Interviewer: A tyrosine sits on a helix of this target, between an arginine and an aspartate. The protein is a DUF982 domain-containing protein from Aquibium, and the binder is a nanobody.

Target sequence: MAKEFEQAVVIDGPVGQVEVATARQAYDVLSDPAWPDRGPAHEEAVETALKVLDGHRSTVDAYDTFLRAAKEAGNLVE

Starting nanobody: QVQLQESGGGLVQAGGSLRLSCKASGILFEFYMTTWYRQAPGKERELVALITRNGRTDTVDSVKGRFTISRDNVQNTVYLEMNNLKPEDTAVYYCNAGRADDDEEYWGQGTQVTVSS

A model of the two together, with the target as the first chain:
């Protein structure tokens, strides 16, 4: 419960849609070479995911920053 | 049964180097995100470095430029190369492997690193 997002974020991946529901998963997809556009929101989402994995941020923070990174990159589904 | 076994810890003088190894059985590291954590006496466990399934790496600011994580998929082993060690690096170092799409994770027993001044 504490490690999962309240709801998954769906993104377009290189081979289809991917549901992202944890900070670990968020970090994995954000760091993938296929991530479309790495701007300020991407940088913040990477750092936030790391801090969640380090136990210093909540999964809500990782969710919020990941959502903004996906909007920035243009791969957010819906 | 999944097991992660750390090795390579020990006593070293400040400015010295160590290489930690984490060897896995029961899983293949190439399908997991592998993270080194450390815990000093009286402190919370903290993330040190990670390597993703695709081989991308990251390190926390306090060890950036001094520590390097790497993976050998043939040997099924993840390494932490620690250079220019400082007394504040003294801790038990733990290897952690987690799948990207769930909460399943595995921990090693830890290996002690002690850096004398």
């Amino acid at each position: 419960m504490a490690k999962e997002f309240e709801q998954a974020v769906v993104i377009d991946g290189p081979v289809g849609q991917v549901e992202v529901a944890t900070a670990r998963q968020a970090y994995d997809v954000l760091s993938d070479p296929a991530w479309p556009d790495r701007g300020p929101a991407h940088e913040e989402a990477v750092e936030t995911a790391l801090k969640v994995l380090d136990g210093h941020r909540s999964t809500v923070d990782a969710y919020d920053t990941f959502l903004r990174a996906a909007k920035e990159a243009g791969n957010l589904v819906e | 049964q999944v097991q992660l076994q750390e090795s390579g810890g020990g006593l070293v003088q400040a400015g010295g180097s160590l290489r930690l190894s984490c060897k896995a059985s029961g899983i293949l590291f190439e399908f997991y995100m592998t993270t080194w954590y450390r815990q000093a006496p009286g402190k919370e466990r903290e993330l040190v470095a990670l390597i993703t399934r695709n081989g991308r790496t990251d390190t926390v600011d306090s060890v950036k430029g001094r520590f390097t994580i790497s993976r050998d998929n043939v040997q099924n082993t993840v390494y932490l190369e620690m250079n220019n060690l400082k007394p504040e690096d003294t801790a038990v170092y733990y290897c952690n492997a987690g799948r990207a799409d769930d909460d399943e994770e595995y921990w090693g027993q830890g290996t002690q690193v002690t850096v004398s001044s």

How do they meet?

Designer: With each chain numbered sequentially, that tyrosine is the target's Y27, flanked by R24 and D28. The nanobody's CDR loops cover this patch, while its framework reaches the target's L53 and D54. All structures and binding outcomes here are computed predictions, with nothing measured. Each trial starts from the best design so far, the parent.

Interviewer: The first trial combines M33→I in CDR1 with R56→L and D58→H in CDR2. What do the original residues touch?

Designer: M33 rests against the target's R24, Y27 and D28. R56 lies on S31, near the like-charged R38, and D58 hydrogen-bonds to Y27. The combination is expected to reduce affinity. No reliable pose emerges, and the blame cannot be pinned on one change.

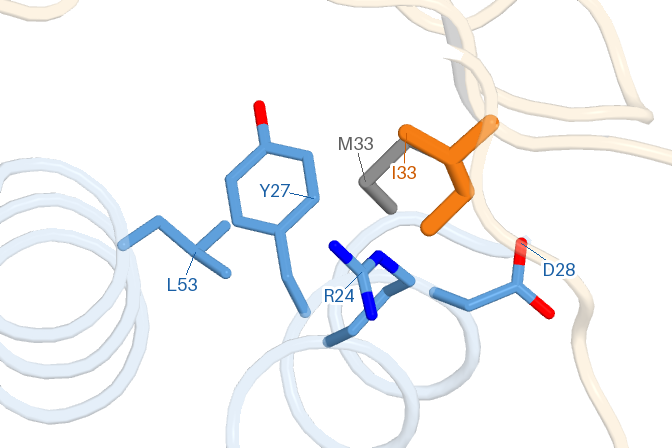
M33→I laid onto the parent's pose near R24, Y27, D28 and L53, with the old side chain gray, the new one orange and target residues blue. Throughout, dashed lines are the polar contacts of just the one model drawn; the text goes by what most predictions agree on, which may be fewer bonds.

Interviewer: What about D58→Y, with G98→K and R99→N in CDR3?

Designer: D58 has its hydrogen bond to Y27, while G98 and R99 only graze the target's R24. Together these changes are predicted to diminish binding, and the docking becomes uncertain. Lysine near R24 might be repelled, but this trial cannot isolate that. The starting design remains the parent.

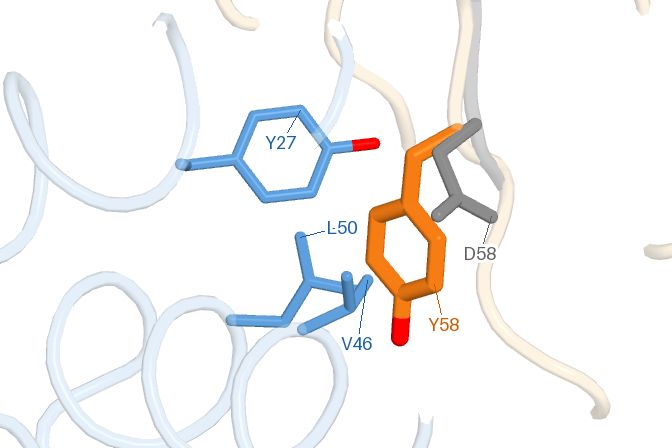
D58→Y overlaid on the parent's pose, with the target's Y27, V46 and L50.

Interviewer: And T52→L in CDR2, together with D58→H and G98→L?

Designer: T52 and D58 both contact the target's Y27, and G98 skims R24. This set is expected to enhance affinity, so it becomes the parent.

The pose shifts. L52 covers Y27 and S31, H58 lies against the target's L50 and hydrogen-bonds to D54, and L98 meets R24 and Q25. The binder's Y37 and N96 gain hydrogen bonds to R24, and A100's backbone gains one to D28. Meanwhile the binder's L47 leaves D54, and R56 leaves S31. Fuller packing probably helps, though the credit belongs to the set.

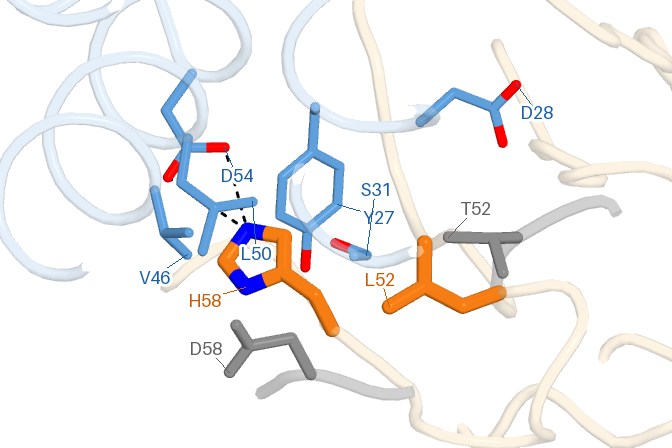
T52→L and D58→H with the target's Y27, D28, S31, V46, L50 and D54.

Interviewer: What happens with R53→H in CDR2?

Designer: R53 forms salt bridges with the target's D28 and D32. Histidine is predicted to diminish binding sharply, leaving no dependable pose. Being shorter and mostly neutral, it probably cannot stand in for arginine between these acids.

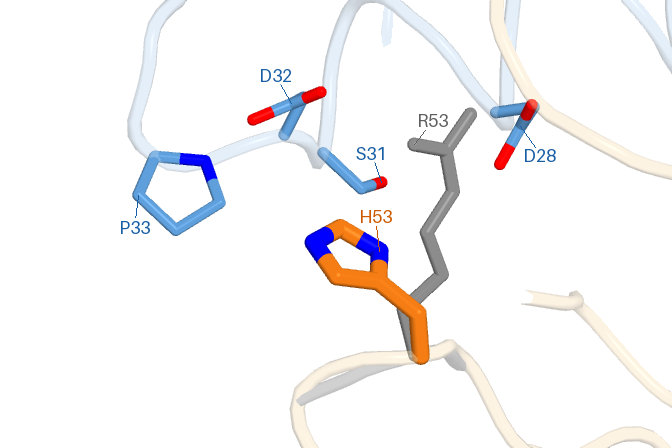
R53→H placed on the parent's pose beside the target's D28, S31, D32 and P33.

Interviewer: How do L52→V, H58→Y and A100→E fare together?

Designer: L52 covers the target's Y27 and S31, H58 contacts L50 and D54, and A100 nestles against Q25 and D28. Expect greatly reduced affinity, with no convincing pose. Glutamate could crowd and repel D28, although either of the other changes might also be responsible.

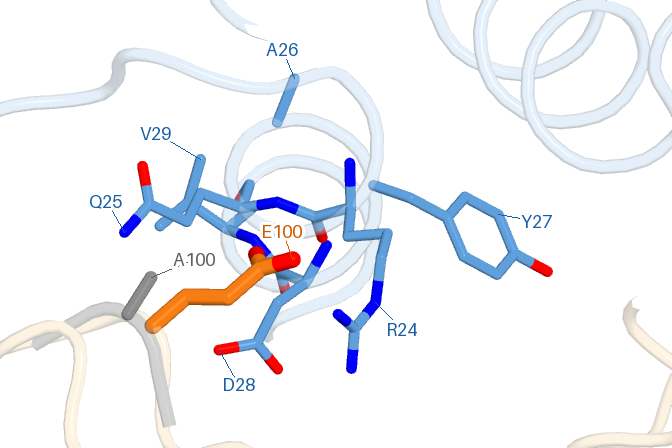
A100→E laid onto the parent's pose, with the target's R24 through V29.

Interviewer: Take L52→M by itself.

Designer: That replaces the leucine lying on the target's Y27 and S31, and is predicted to diminish binding. The complex has no trustworthy pose. Methionine is also hydrophobic, but its flexible, unbranched chain may fill this spot less well.

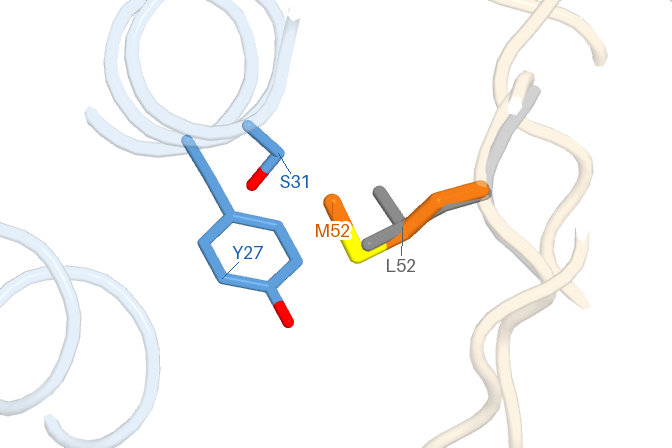
L52→M beside the target's Y27 and S31.

Interviewer: And L52→F?

Designer: The same leucine contacts with Y27 and S31 are at stake. Phenylalanine is expected to reduce affinity severely, again without a settled pose. A rigid ring may be too bulky here, which suggests that shape matters as well as hydrophobicity.

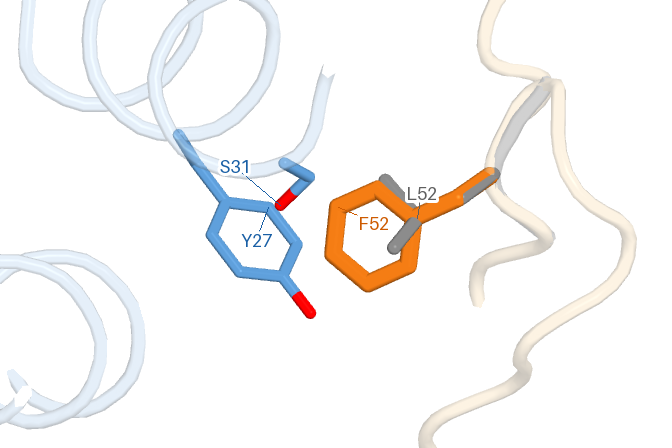
L52→F superimposed on the parent's pose near the target's Y27 and S31.

Interviewer: What does D102→S do in CDR3?

Designer: D102 has no lasting contact with the target. The change is predicted to boost binding and is carried forward. Serine makes no steady contact either, but the binder's R53 gains a hydrogen bond to the backbone of the target's D28, and L98 now also touches D28. The effect seems indirect, perhaps because a less acidic loop settles better near an acidic patch.

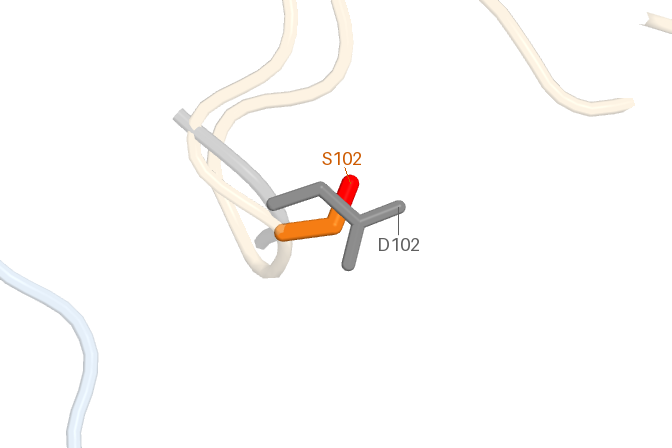
D102→S, with no target residue close enough to be drawn.

Interviewer: How does M33→I do alone in this parent?

Designer: M33 lies across the target's R24, Y27 and D28. A large reduction in affinity is expected, and no clear pose is found. Isoleucine is shorter and branches close to the backbone, so it probably cannot follow the helix surface as methionine does.

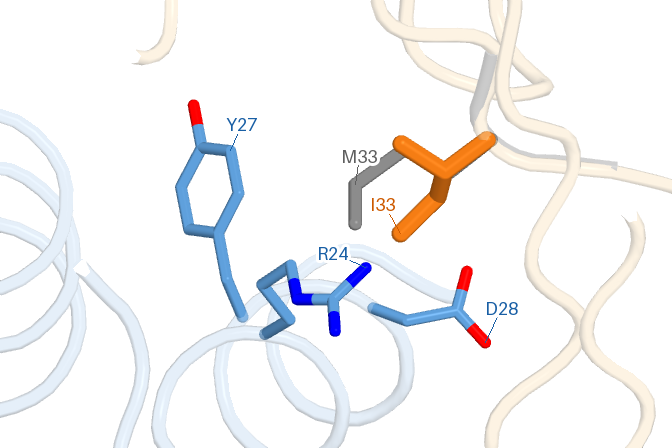
M33→I set onto the parent's pose, with the target's R24, Y27 and D28.

Interviewer: And L52→M, now with S102 in place?

Designer: The parent's leucine still spans the target's Y27 and S31, and methionine is again predicted to diminish binding. This time there is a pose to read: M52 keeps Y27 but loses S31, and the binder's R45 comes away from the target's M1. That supports the idea that leucine fits this spot better.

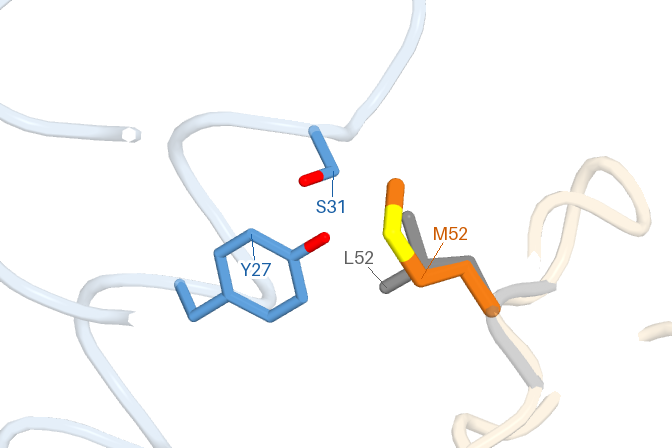
L52→M with the target's Y27 and S31.

Interviewer: What about E105→D in CDR3?

Designer: E105 forms a salt bridge with the target's R24. Shortening it is expected to enhance affinity, and this variant becomes the parent. D105 keeps the bridge, while the binder's Y37 loses its hydrogen bond to R24 and R45 loses touch with M1. Those contacts do not explain the gain, though a shorter acid might hold the bridge with less lost flexibility.

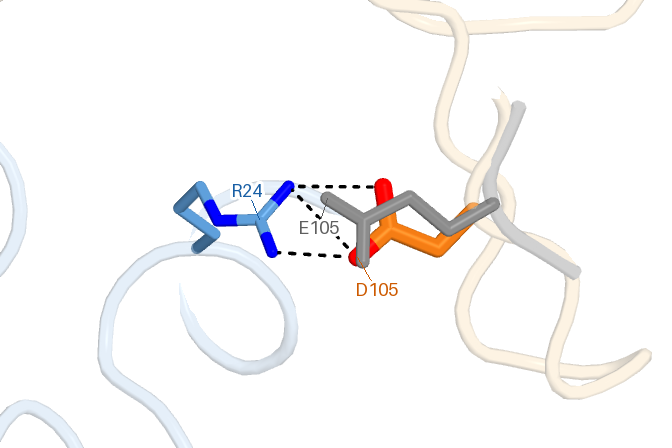
E105→D next to the target's R24.

Interviewer: Does L98→I make a difference?

Designer: L98 rests on the target's R24, Q25 and D28. Its isomer is predicted to diminish binding greatly. I98 touches only R24, and the binder's D101 ends up near the like-charged D28. Moving the branch toward the backbone probably sacrifices coverage and may disturb the loop.

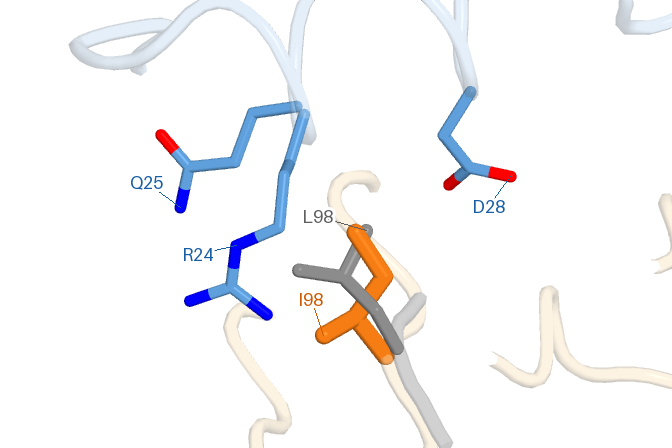
L98→I with the target's R24, Q25 and D28.

Interviewer: What comes of H58→F?

Designer: H58 lies against the target's L50 and D54 and hydrogen-bonds to D54. With phenylalanine, affinity is expected to be much reduced. The new ring touches both residues but cannot make the hydrogen bond, so histidine's polar nitrogen appears to matter.

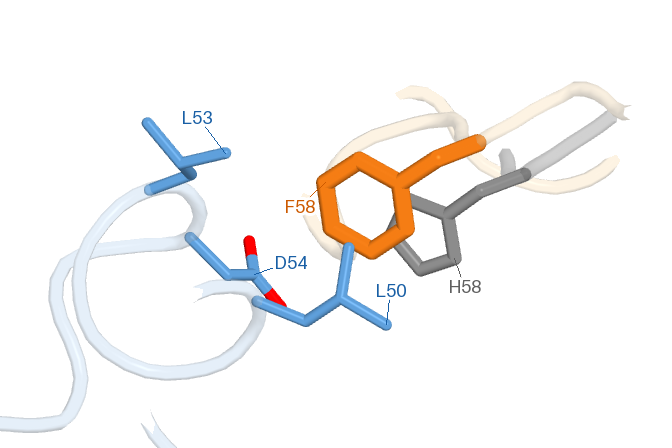
H58→F beside the target's L50, L53 and D54.

Interviewer: And L98→R?

Designer: This removes the leucine covering the target's R24, Q25 and D28. The prediction is steeply diminished binding, with no credible pose. Arginine could in principle pair with D28, but it would also bring positive charge beside R24, in a space that seems to suit leucine's shape.

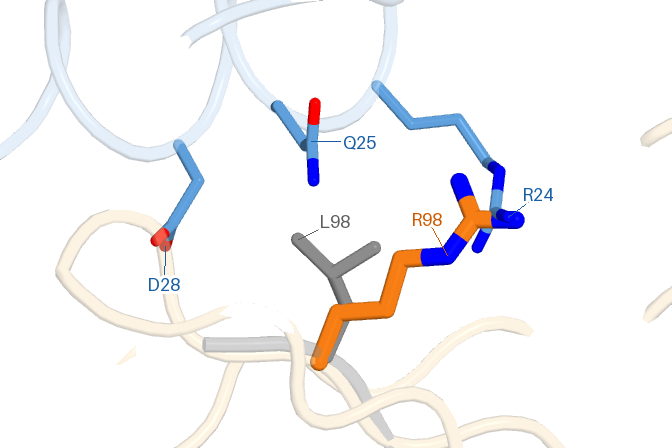
L98→R overlaid on the parent's pose near the target's R24, Q25 and D28.

Interviewer: How about D101→G in CDR3?

Designer: D101 sits near the target's D32, a pairing of like charges. Glycine is expected to reduce affinity. G101 sheds that pairing and just brushes V18, so the contacts leave the loss unexplained. Glycine may make the loop too flexible.

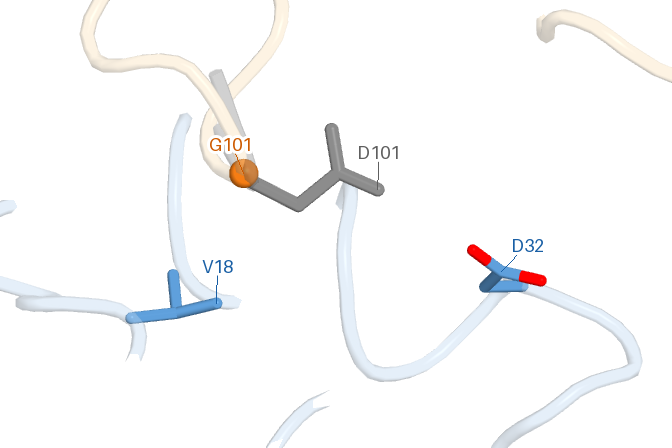
D101→G with the target's V18 and D32.

Interviewer: What does M33→N do?

Designer: In this parent, M33 lies on the target's Y27 and D28. Asparagine is predicted to diminish binding heavily, and no firm pose remains. Like isoleucine, it lacks methionine's reach, and its polar amide is probably a poorer partner for the tyrosine ring.

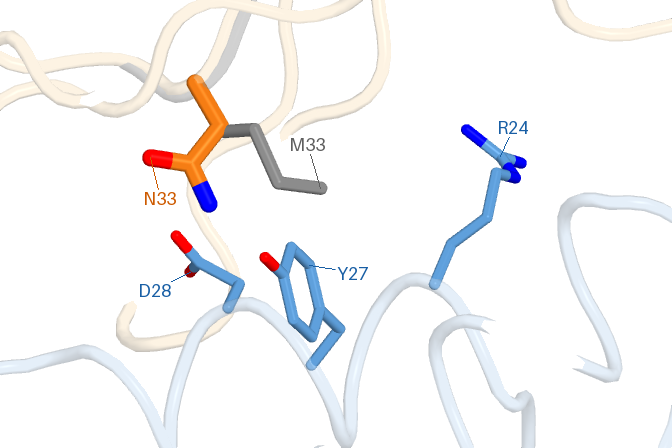
M33→N placed on the parent's pose, with the target's R24, Y27 and D28.

Interviewer: Which design comes out best overall?

Designer: The one carrying T52→L, D58→H, G98→L, D102→S and E105→D. It is expected to enhance affinity greatly over the starting nanobody, and its interface is predicted with confidence.

Final sequence: QVQLQESGGGLVQAGGSLRLSCKASGILFEFYMTTWYRQAPGKERELVALILRNGRTHTVDSVKGRFTISRDNVQNTVYLEMNNLKPEDTAVYYCNALRADSDEDYWGQGTQVTVSS

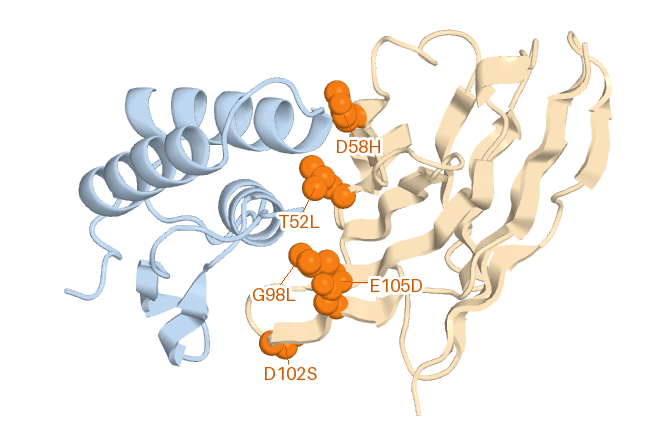
The whole final complex, with the target pale blue, the binder pale orange and the side chains that differ from the start as orange spheres.

Interviewer: So what does this target want from a binder?

Designer: The predictions favor closely fitted nonpolar side chains around the target's Y27 and D28: methionine at binder position 33 and leucine at 52 and 98. The binder's L50 also covers Y27, and its L47 meets the target's L53.

Around that core, they favor matched polar partners. Arginine at 53 bridges the target's D28 and D32, histidine at 58 hydrogen-bonds to D54, and aspartate at 105 pairs with R24, which also bonds to the binder's N96. The small A100 sits with its backbone bonded to D28, and serine is preferred to aspartate at 102.

They argue against isoleucine or asparagine at 33, methionine or phenylalanine at 52, histidine at 53, phenylalanine at 58, isoleucine or arginine at 98, and glycine at 101. At this site, even a chemically similar side chain can cost much predicted affinity if it loses the reach, shape or hydrogen bond of the one it replaces.